Designing a minibinder against retinol binding protein 1

Retinol binding protein 1 carries retinol inside cells. The site considered here combined a hydrophobic helical region, a set of β-strands, and loops bearing charged and aromatic side chains.

Target sequence: MPADFNGYWKMLSNYNFEEYLKALDVNVAVRKIANMLKPDKDIIQTGDHMIIKTLSTFKNYIMEFDIGKEFEEDLSGVDDRKCMTSVTWDGDKLLCVQKGEKEGRGWTQWIEGDEMHLVRSWSRV

Starting binder, 69 residues: SKALKLLLKILNPMMGLDVEDEDFDGDIEIAFPKPRDEELLERARRERREADREARRLLREVIEAEEAQ

This is the structural model for those sequences.
Amino acid sequence: MPADFNGYWKMLSNYNFEEYLKALDVNVAVRKIANMLKPDKDIIQTGDHMIIKTLSTFKNYIMEFDIGKEFEEDLSGVDDRKCMTSVTWDGDKLLCVQKGEKEGRGWTQWIEGDEMHLVRSWSRV
Amino acid sequence: SKALKLLLKILNPMMGLDVEDEDFDGDIEIAFPKPRDEELLERARRERREADREARRLLREVIEAEEAQ
């Protein structure tokens, strides 16, 4: 097990979030609410099996998978889209690739000391 | 409502969901500190509940303003 993600992780808003909000052109009232949305993560990792719960104000999302095994990810509740997703080890980091209508989608997750870090990307470099 | 749909779209990247839109092509970086003991864990959970309650209150105000127009 290259890294231990088990436990409860509190979201800290210290990232490029304001640029994302500007791209969505949200008004002041929505922006104020958006800056209060700090979904925590609750992770259960057992060998190569992972359950990642994202605990948010309006909806919880549960991502459950085996590392190294492709699975279908369902976006039900938002739209009826599905993509083929895989999560693999890149050293001690989790590398997620989401294959759908768009290229270069996924995320990378790793631990530095007492902080878990998540980078979410929209395009291939 | 319009506001709720925007908020759900804002949450998608944080929830591990695919983003449907090509309007943003950068990366979002998030850090998640881990509460080191039970007292800090209970504080983190309490703070999230309080923030959730206030966010819901503000959303209700926005929806009411939208309906009054």
């Amino acid at each position: 097990m290259p890294a231990d993600f088990n436990g409860y992780w509190k979201m800290l808003s210290n990232y490029n979030f304001e640029e994302y909000l500007k791209a969505l052109d949200v008004n002041v009232a929505v922006r104020k609410i958006a800056n209060m949305l700090k979904p925590d993560k609750d992770i259960i990792q057992t060998g190569d099996h992972m359950i990642i719960k994202t605990l948010s104000t309006f909806k919880n999302y549960i991502m459950e998978f085996d590392i190294g095994k492709e699975f279908e990810e369902d976006l039900s509740g938002v739209d009826d889209r599905k993509c083929m997703t895989s999560v693999t080890w890149d050293g001690d980091k989790l590398l997620c690739v989401q294959k759908g209508e768009k290229e270069g989608r996924g995320w990378t997750q790793w631990i530095e000391g007492d902080e878990m870090h998540l980078v979410r990307s929209w395009s291939r470099v | 409502s319009k506001a709720l749909k925007l908020l759900l779209k804002i949450l998608n990247p944080m929830m591990g969901l695919d983003v449907e839109d090509e309007d943003f092509d950068g990366d979002i970086e998030i850090a998640f500190p881990k509460p080191r003991d039970e007292e800090l864990l209970e504080r983190a959970r309490r703070e999230r509940r309080e923030a959730d309650r206030e966010a819901r209150r503000l959303l209700r105000e926005v929806i009411e303003a939208e309906e009054a127009q």

The binder met this site with a first helix, a long loop, a strand and a second helix. All structures and effects on binding were computed, and none was tested by experiment. Mutations always refer to the binder, and each design was made from and compared with the current lead, initially the starting sequence.

The first design carried L40T, at a second-helix position with no lasting target contact. The mutation was predicted to be harmless. Threonine made no contact either, which probably explained the indifference, and the lead was unchanged.

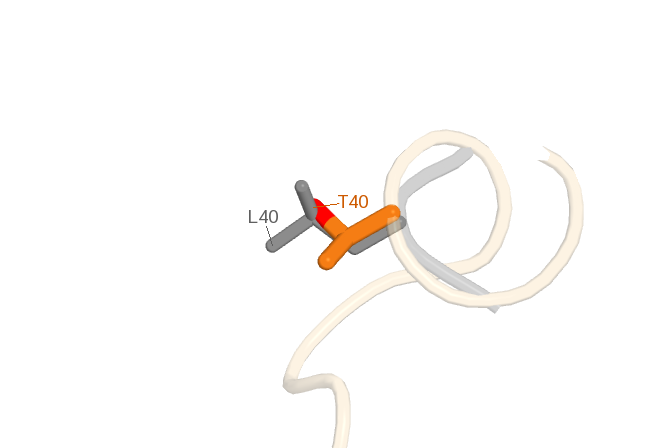
L40T, with no target residue near enough to draw; close-ups show old side chains in gray, new ones in orange and target residues in blue. Only one of the repeated predictions is pictured each time, with dashes for its possible hydrogen bonds; a bond that most other predictions lack is treated as absent in the text.

E22L, I30F and F32V came next. Loop residue E22 had formed a salt bridge with target K102, while on the strand I30 touched target M11 and F32 lay among target W9, K10, M11, K41, M116 and L118. The modelled interaction got weaker. Leucine exchanged the salt bridge for contacts with target Y20, A23 and L24, and valine no longer reached target K41 or L118. Either change may have outweighed the broader packing of F30.

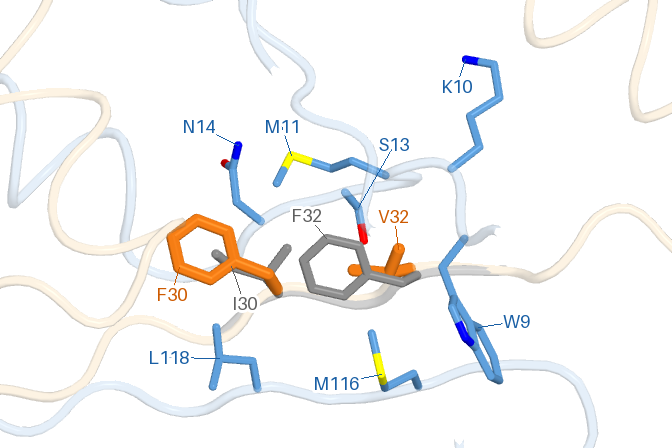
F32V and I30F near target W9, M11, M116 and L118.

In the second helix, D52L, A55Y and R56N replaced two hydrogen-bond partners of target T57 and an alanine resting on target M36. A large predicted loss followed. No reliable pose emerged, so crowding by tyrosine and the removal of polar contacts remained only possible explanations.

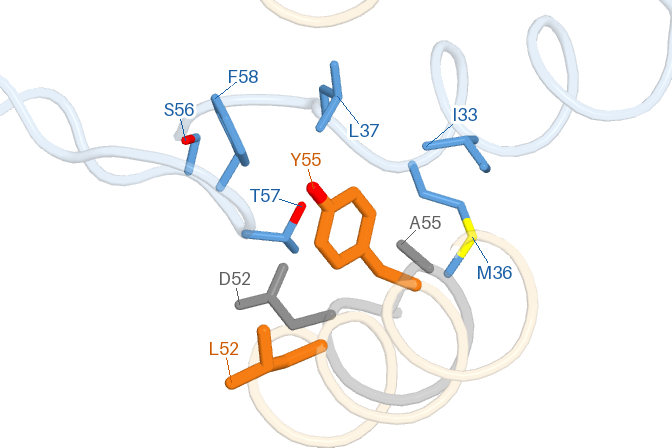
A55Y and D52L near target M36, T57 and F58.

E39M altered a second-helix residue that stayed clear of the target. Predicted binding was essentially unchanged. Methionine also found no partner, suggesting little role for this position in recognition.

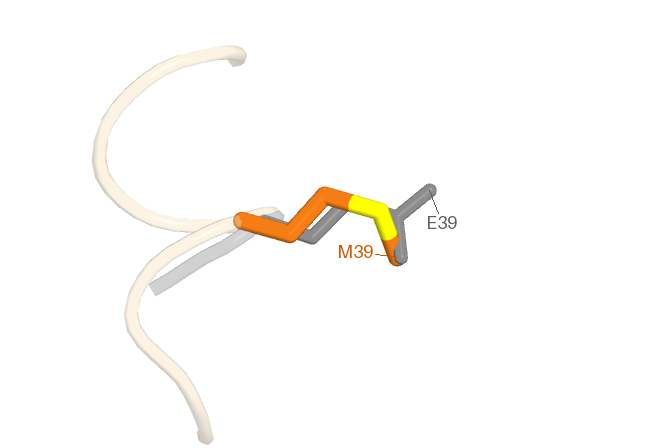
E39M, with no target residue close enough to show.

D25E lengthened a loop residue that only grazed target W122. It was predicted to be tolerated, without a gain. Glutamate kept the charge and gave up a contact that probably contributed little.

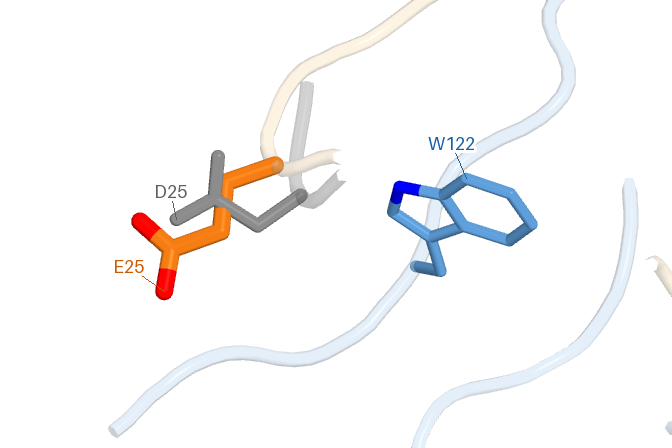
D25E beside target W122.

Another design joined I30V, R36W and D52Q. The original residues had packed on target M11, paired with target D114 and hydrogen-bonded to target T57, respectively. Together the mutations were predicted to be harmless but no better. The salt bridge disappeared, yet valine preserved the strand contacts and glutamine bonded to the backbone of target L55, plausibly making both adequate substitutes.

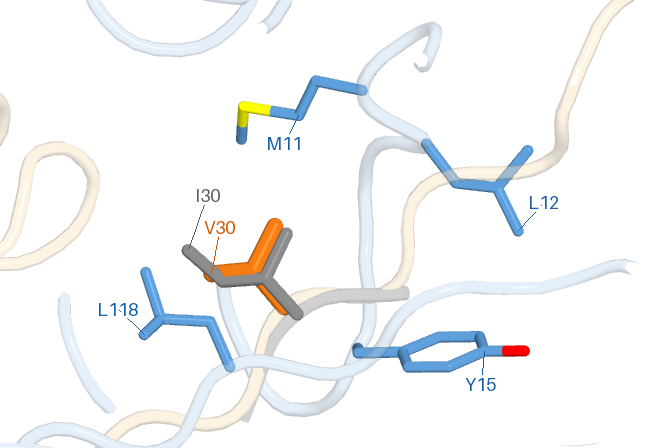
I30V near target M11, L12 and L118.

R56N was then tested alone, removing an arginine that bonded to the backbone of target T57. The modelled interaction held steady. Asparagine merely brushed target T57 and F58, so that bond seemed dispensable. The earlier loss with this mutation therefore probably involved D52L or A55Y.

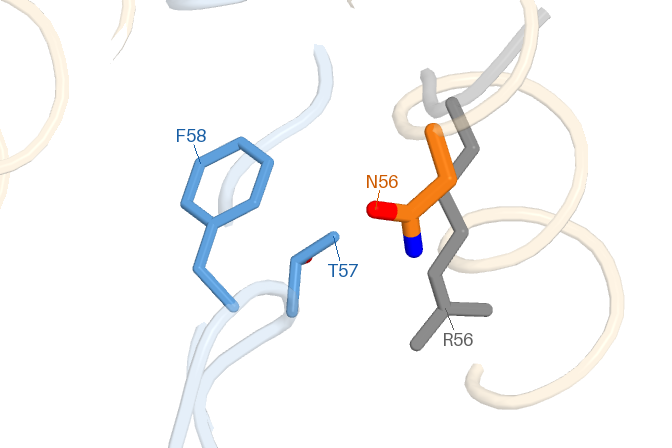
R56N beside target T57 and F58.

D21E, P35M and R48N were combined. In the loops, D21 had skimmed target W122 and P35 touched target Y8, while helical R48 bonded to target Y8 and D40. There was no clear predicted gain or loss. Asparagine gave up those bonds, but E21 reached target A23 and L24, and M35, with a backbone NH that proline lacks, bonded to target Y8. These changes may have cancelled out.

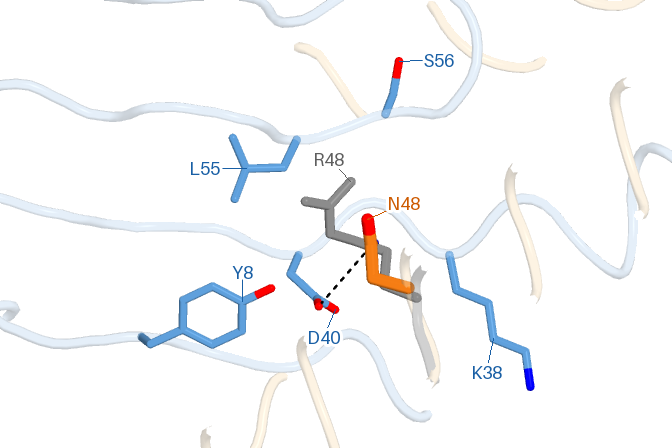
R48N near target Y8, D40 and L55.

V62L enlarged a second-helix residue in faint contact with target A29 and I33. It was predicted to be neutral. Leucine settled against target A29, apparently too peripheral a contact to matter, and the starting sequence remained the current lead.

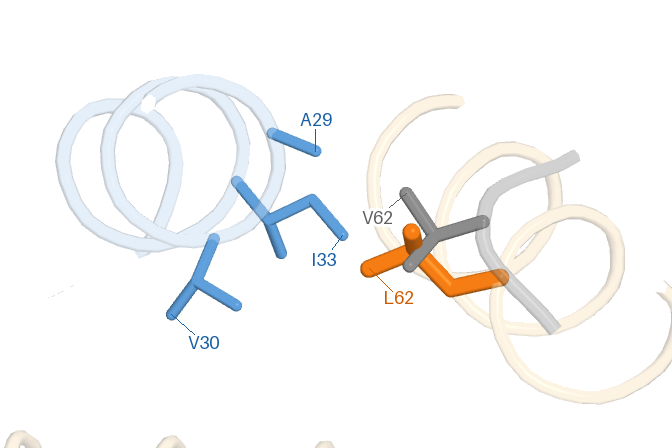
V62L near target A29, V30 and I33.

The next design contained M15A, E22D and L40T. M15, ending the first helix, had packed on target T54 and Y61, E22 paired with target K102, and L40 had no partner. The combination was predicted to strengthen binding and became the current lead. In a shifted pose, A15 touched target V78 and its backbone bonded to target R81 and R120, while D22 and T40 made no persistent contact. The smaller alanine may have let the helix reseat. L40T had been neutral alone, but the effects of the other two could not be separated.

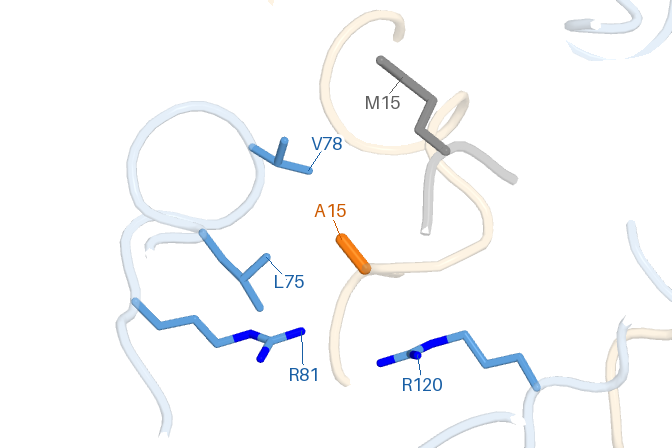
M15A near target V78, R81 and R120, with the old binder overlaid on the new pose.

N12K replaced a first-helix asparagine that now lay against target Y61. This was predicted to be advantageous, and the design became the current lead. Lysine hydrogen-bonded to the backbone of target L75 and packed on target V78, probably because its longer chain could reach that loop. Binder I10 also gained contacts with target F17 and L24. In this model, A15 lay against target T54 and Y61, and D22 engaged the target.

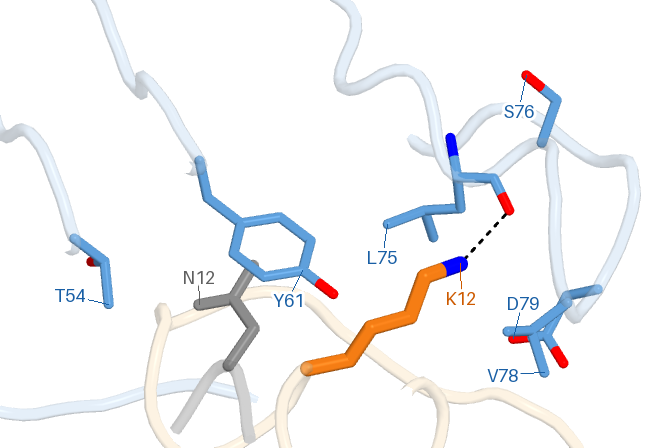
N12K near target Y61, L75 and V78.

I28L, F32P and K34P changed the strand and the residue following it, where the backbone had paired with target R120, M116 and D114, respectively. They were predicted to be severely damaging. All three pairings vanished, L28 bonded to target Y15 instead, and P32 touched only target L12. Proline cannot donate a backbone hydrogen bond, so the two prolines probably helped push the strand out of register.

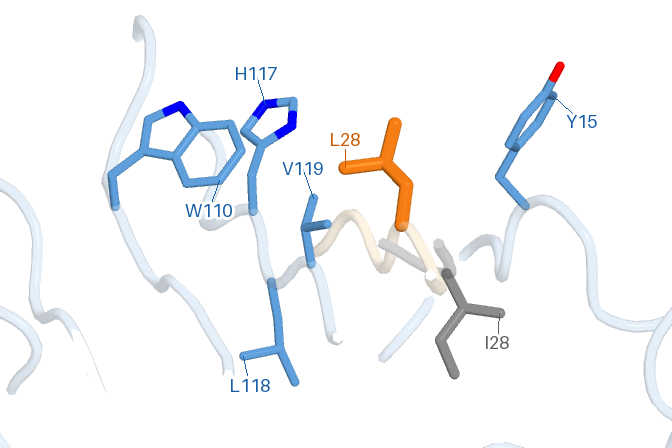
I28L near target Y15, H117 and V119, with the old binder superimposed on the new pose.

A15D, L17N and G26I followed. A15 had touched target T54 and Y61, loop residue L17 packed on target Y61, E73 and L75, and loop residue G26 was only loosely near target N16 and W122. The modelled interaction got much weaker. Both new polar residues lost target Y61, while isoleucine pressed against target N16, E19 and Y20. Polar groups in a hydrophobic spot, or a loop deprived of glycine's flexibility, could have been responsible.

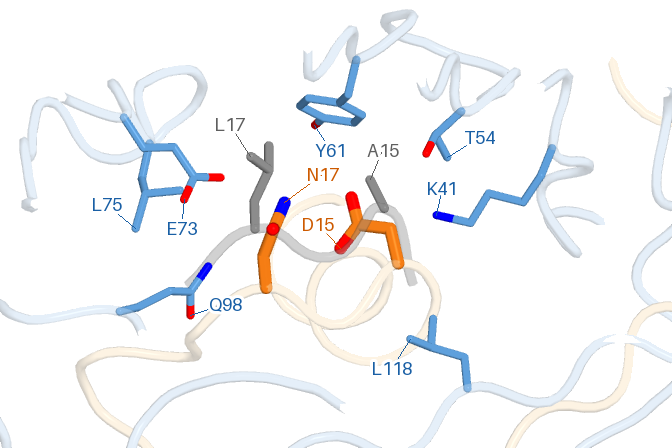
L17N and A15D near target T54, Y61 and L75.

D22M replaced the loop aspartate, which in the current lead hydrogen-bonded to target Y20 and W122 and, through its backbone, to target R105. It was predicted to weaken binding. Methionine packed on target Y20, L24 and W122 but made none of those bonds. Hydrophobic contact apparently could not replace polar anchoring here, in keeping with the earlier design containing E22L.

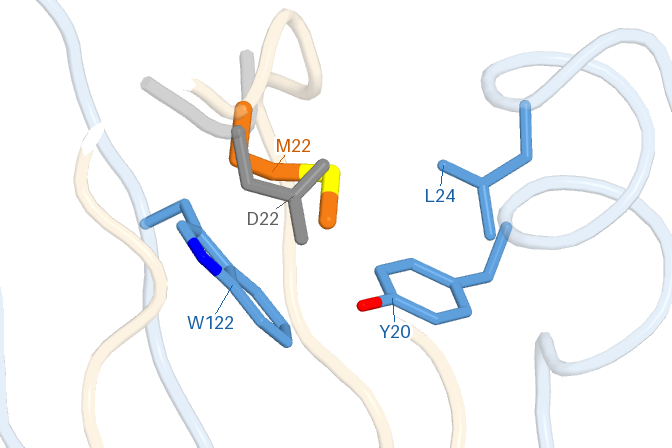
D22M beside target Y20, L24 and W122.

L7I, V19I and E47A were introduced together. First-helix L7 had packed on target V30, I33, A34 and F58, the V19 backbone bonded to target R105, and second-helix E47 formed a salt bridge with target K10. The predicted loss was large. I19 kept its bond and added target Y20, but I7 exchanged target V30 and A34 for L37, and alanine abolished the salt bridge. A poorer fit of the β-branched I7 and the missing charge were both plausible causes.

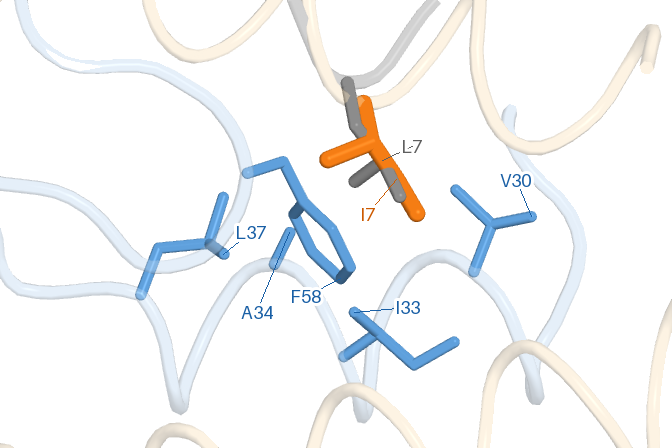
L7I among target V30, I33, A34, L37 and F58.

L7P, A31V and R45L altered the same leucine, a strand alanine paired with the backbone of target L12 and S13, and a second-helix arginine lying on target Y8. The set was predicted to be very harmful. V31 and L45 preserved their contacts, whereas P7 retained only target F58. Proline, which disrupts helices, was the likeliest cause, although it was not tested alone.

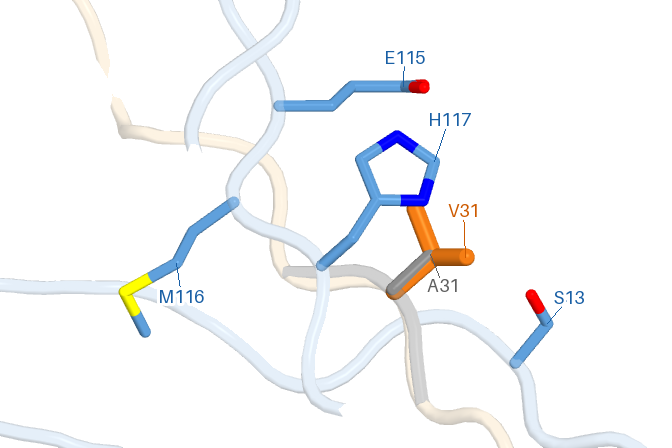
A31V near target S13, E115 and H117.

Next came L4A, P33L and A51Q. First-helix L4 had rested on target F58, strand residue P33 touched target L12 and paired with K10, and second-helix A51 scarcely met target M36. Predicted binding weakened sharply. Alanine lost its contact, while L33 added target D114 and Q51 packed on target M36, L37 and K38. Lost hydrophobic cover, a less rigid strand or crowding may have contributed, but the contacts did not settle which.

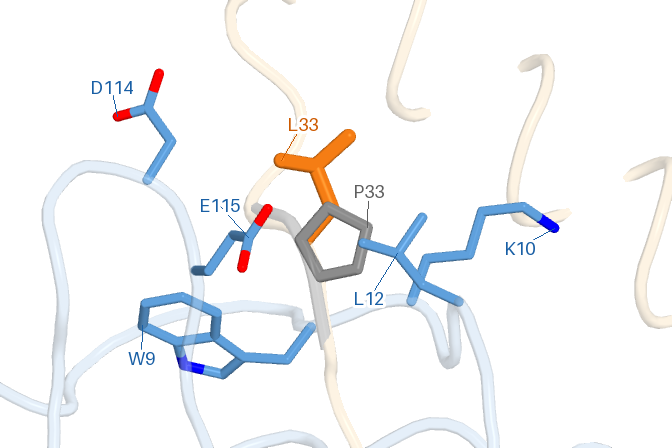
P33L near target K10, L12 and D114.

F24L changed a loop phenylalanine nestled among target E19, Y20, A23 and W122. On its own it was predicted to be strongly damaging. Leucine still touched target Y20 and W122 and reached target L24, but lost target E19 and A23, and binder P13 parted from target W122. The broad, flat ring probably fitted this aromatic patch and organized the loop in a way leucine could not.

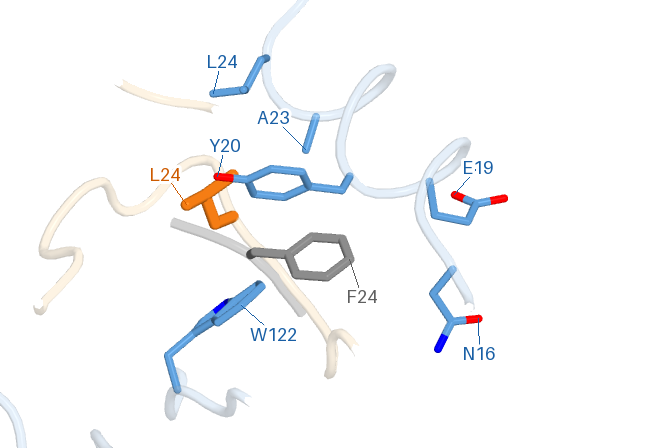
F24L among target E19, Y20, A23 and W122.

L7M, L58E and L59F replaced L7, with its hydrophobic partners, and two second-helix leucines, L58 on target K32, I33 and M36 and L59 on target F58. The result was a predicted loss. M7 no longer touched target A34, E58 formed a salt bridge with target K32, and F59 added target I33. The new contacts may not have repaid the cost of looser packing at position 7 or of a charge beside hydrophobic residues.

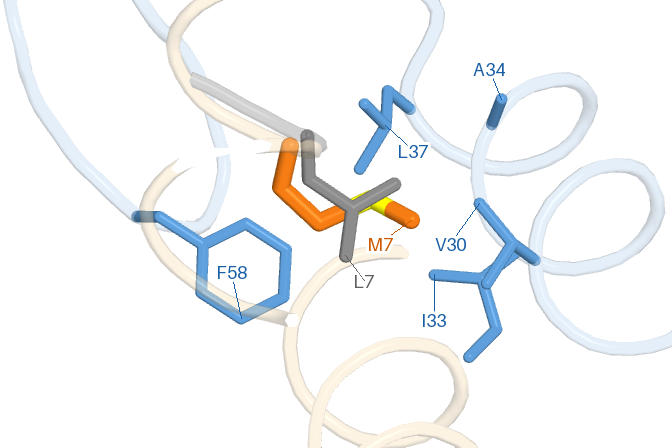
L7M near target V30, I33, A34 and F58.

The best design overall carried N12K, M15A, E22D and L40T. It had a confidently modelled interface and was predicted to bind far more strongly than the starting binder.

Final sequence: SKALKLLLKILKPMAGLDVEDDDFDGDIEIAFPKPRDEETLERARRERREADREARRLLREVIEAEEAQ

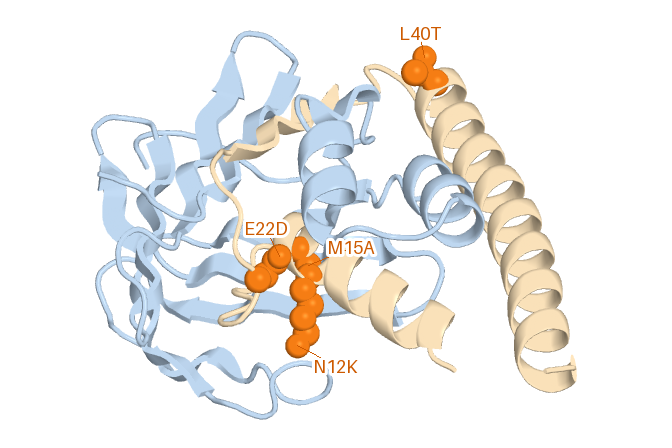
The final complex, with the target pale blue, the binder pale orange and side chains that differ from the start as orange spheres.

The predictions favored a hydrophobic first-helix face, with binder L4, L7, I10 and L11 covering target F17, V30, I33, A34, L37 and F58. Every design replacing L7 fared worse, though each carried other mutations. Near the end of that helix, they favored a long lysine at position 12 to reach the backbone of target L75, and alanine at 15 in combination with D22. In the loop, the best-supported preferences were a hydrogen-bonding aspartate at 22 and an aromatic ring at 24, both against target Y20 and W122. Binder L17 packed on target Y61, and the unvaried D18 paired with target R81, R105 and R120.

The predictions also favored intact backbone pairing along binder residues 28 to 34, with a large hydrophobic side chain at 32. Positions 25, 39, 40, 56 and 62 accepted the substitutions tried. Changes best avoided were new prolines in the first helix or paired segment, polar replacements at 15 and 17 together, a hydrophobic residue at 22, and loss of the ring at 24.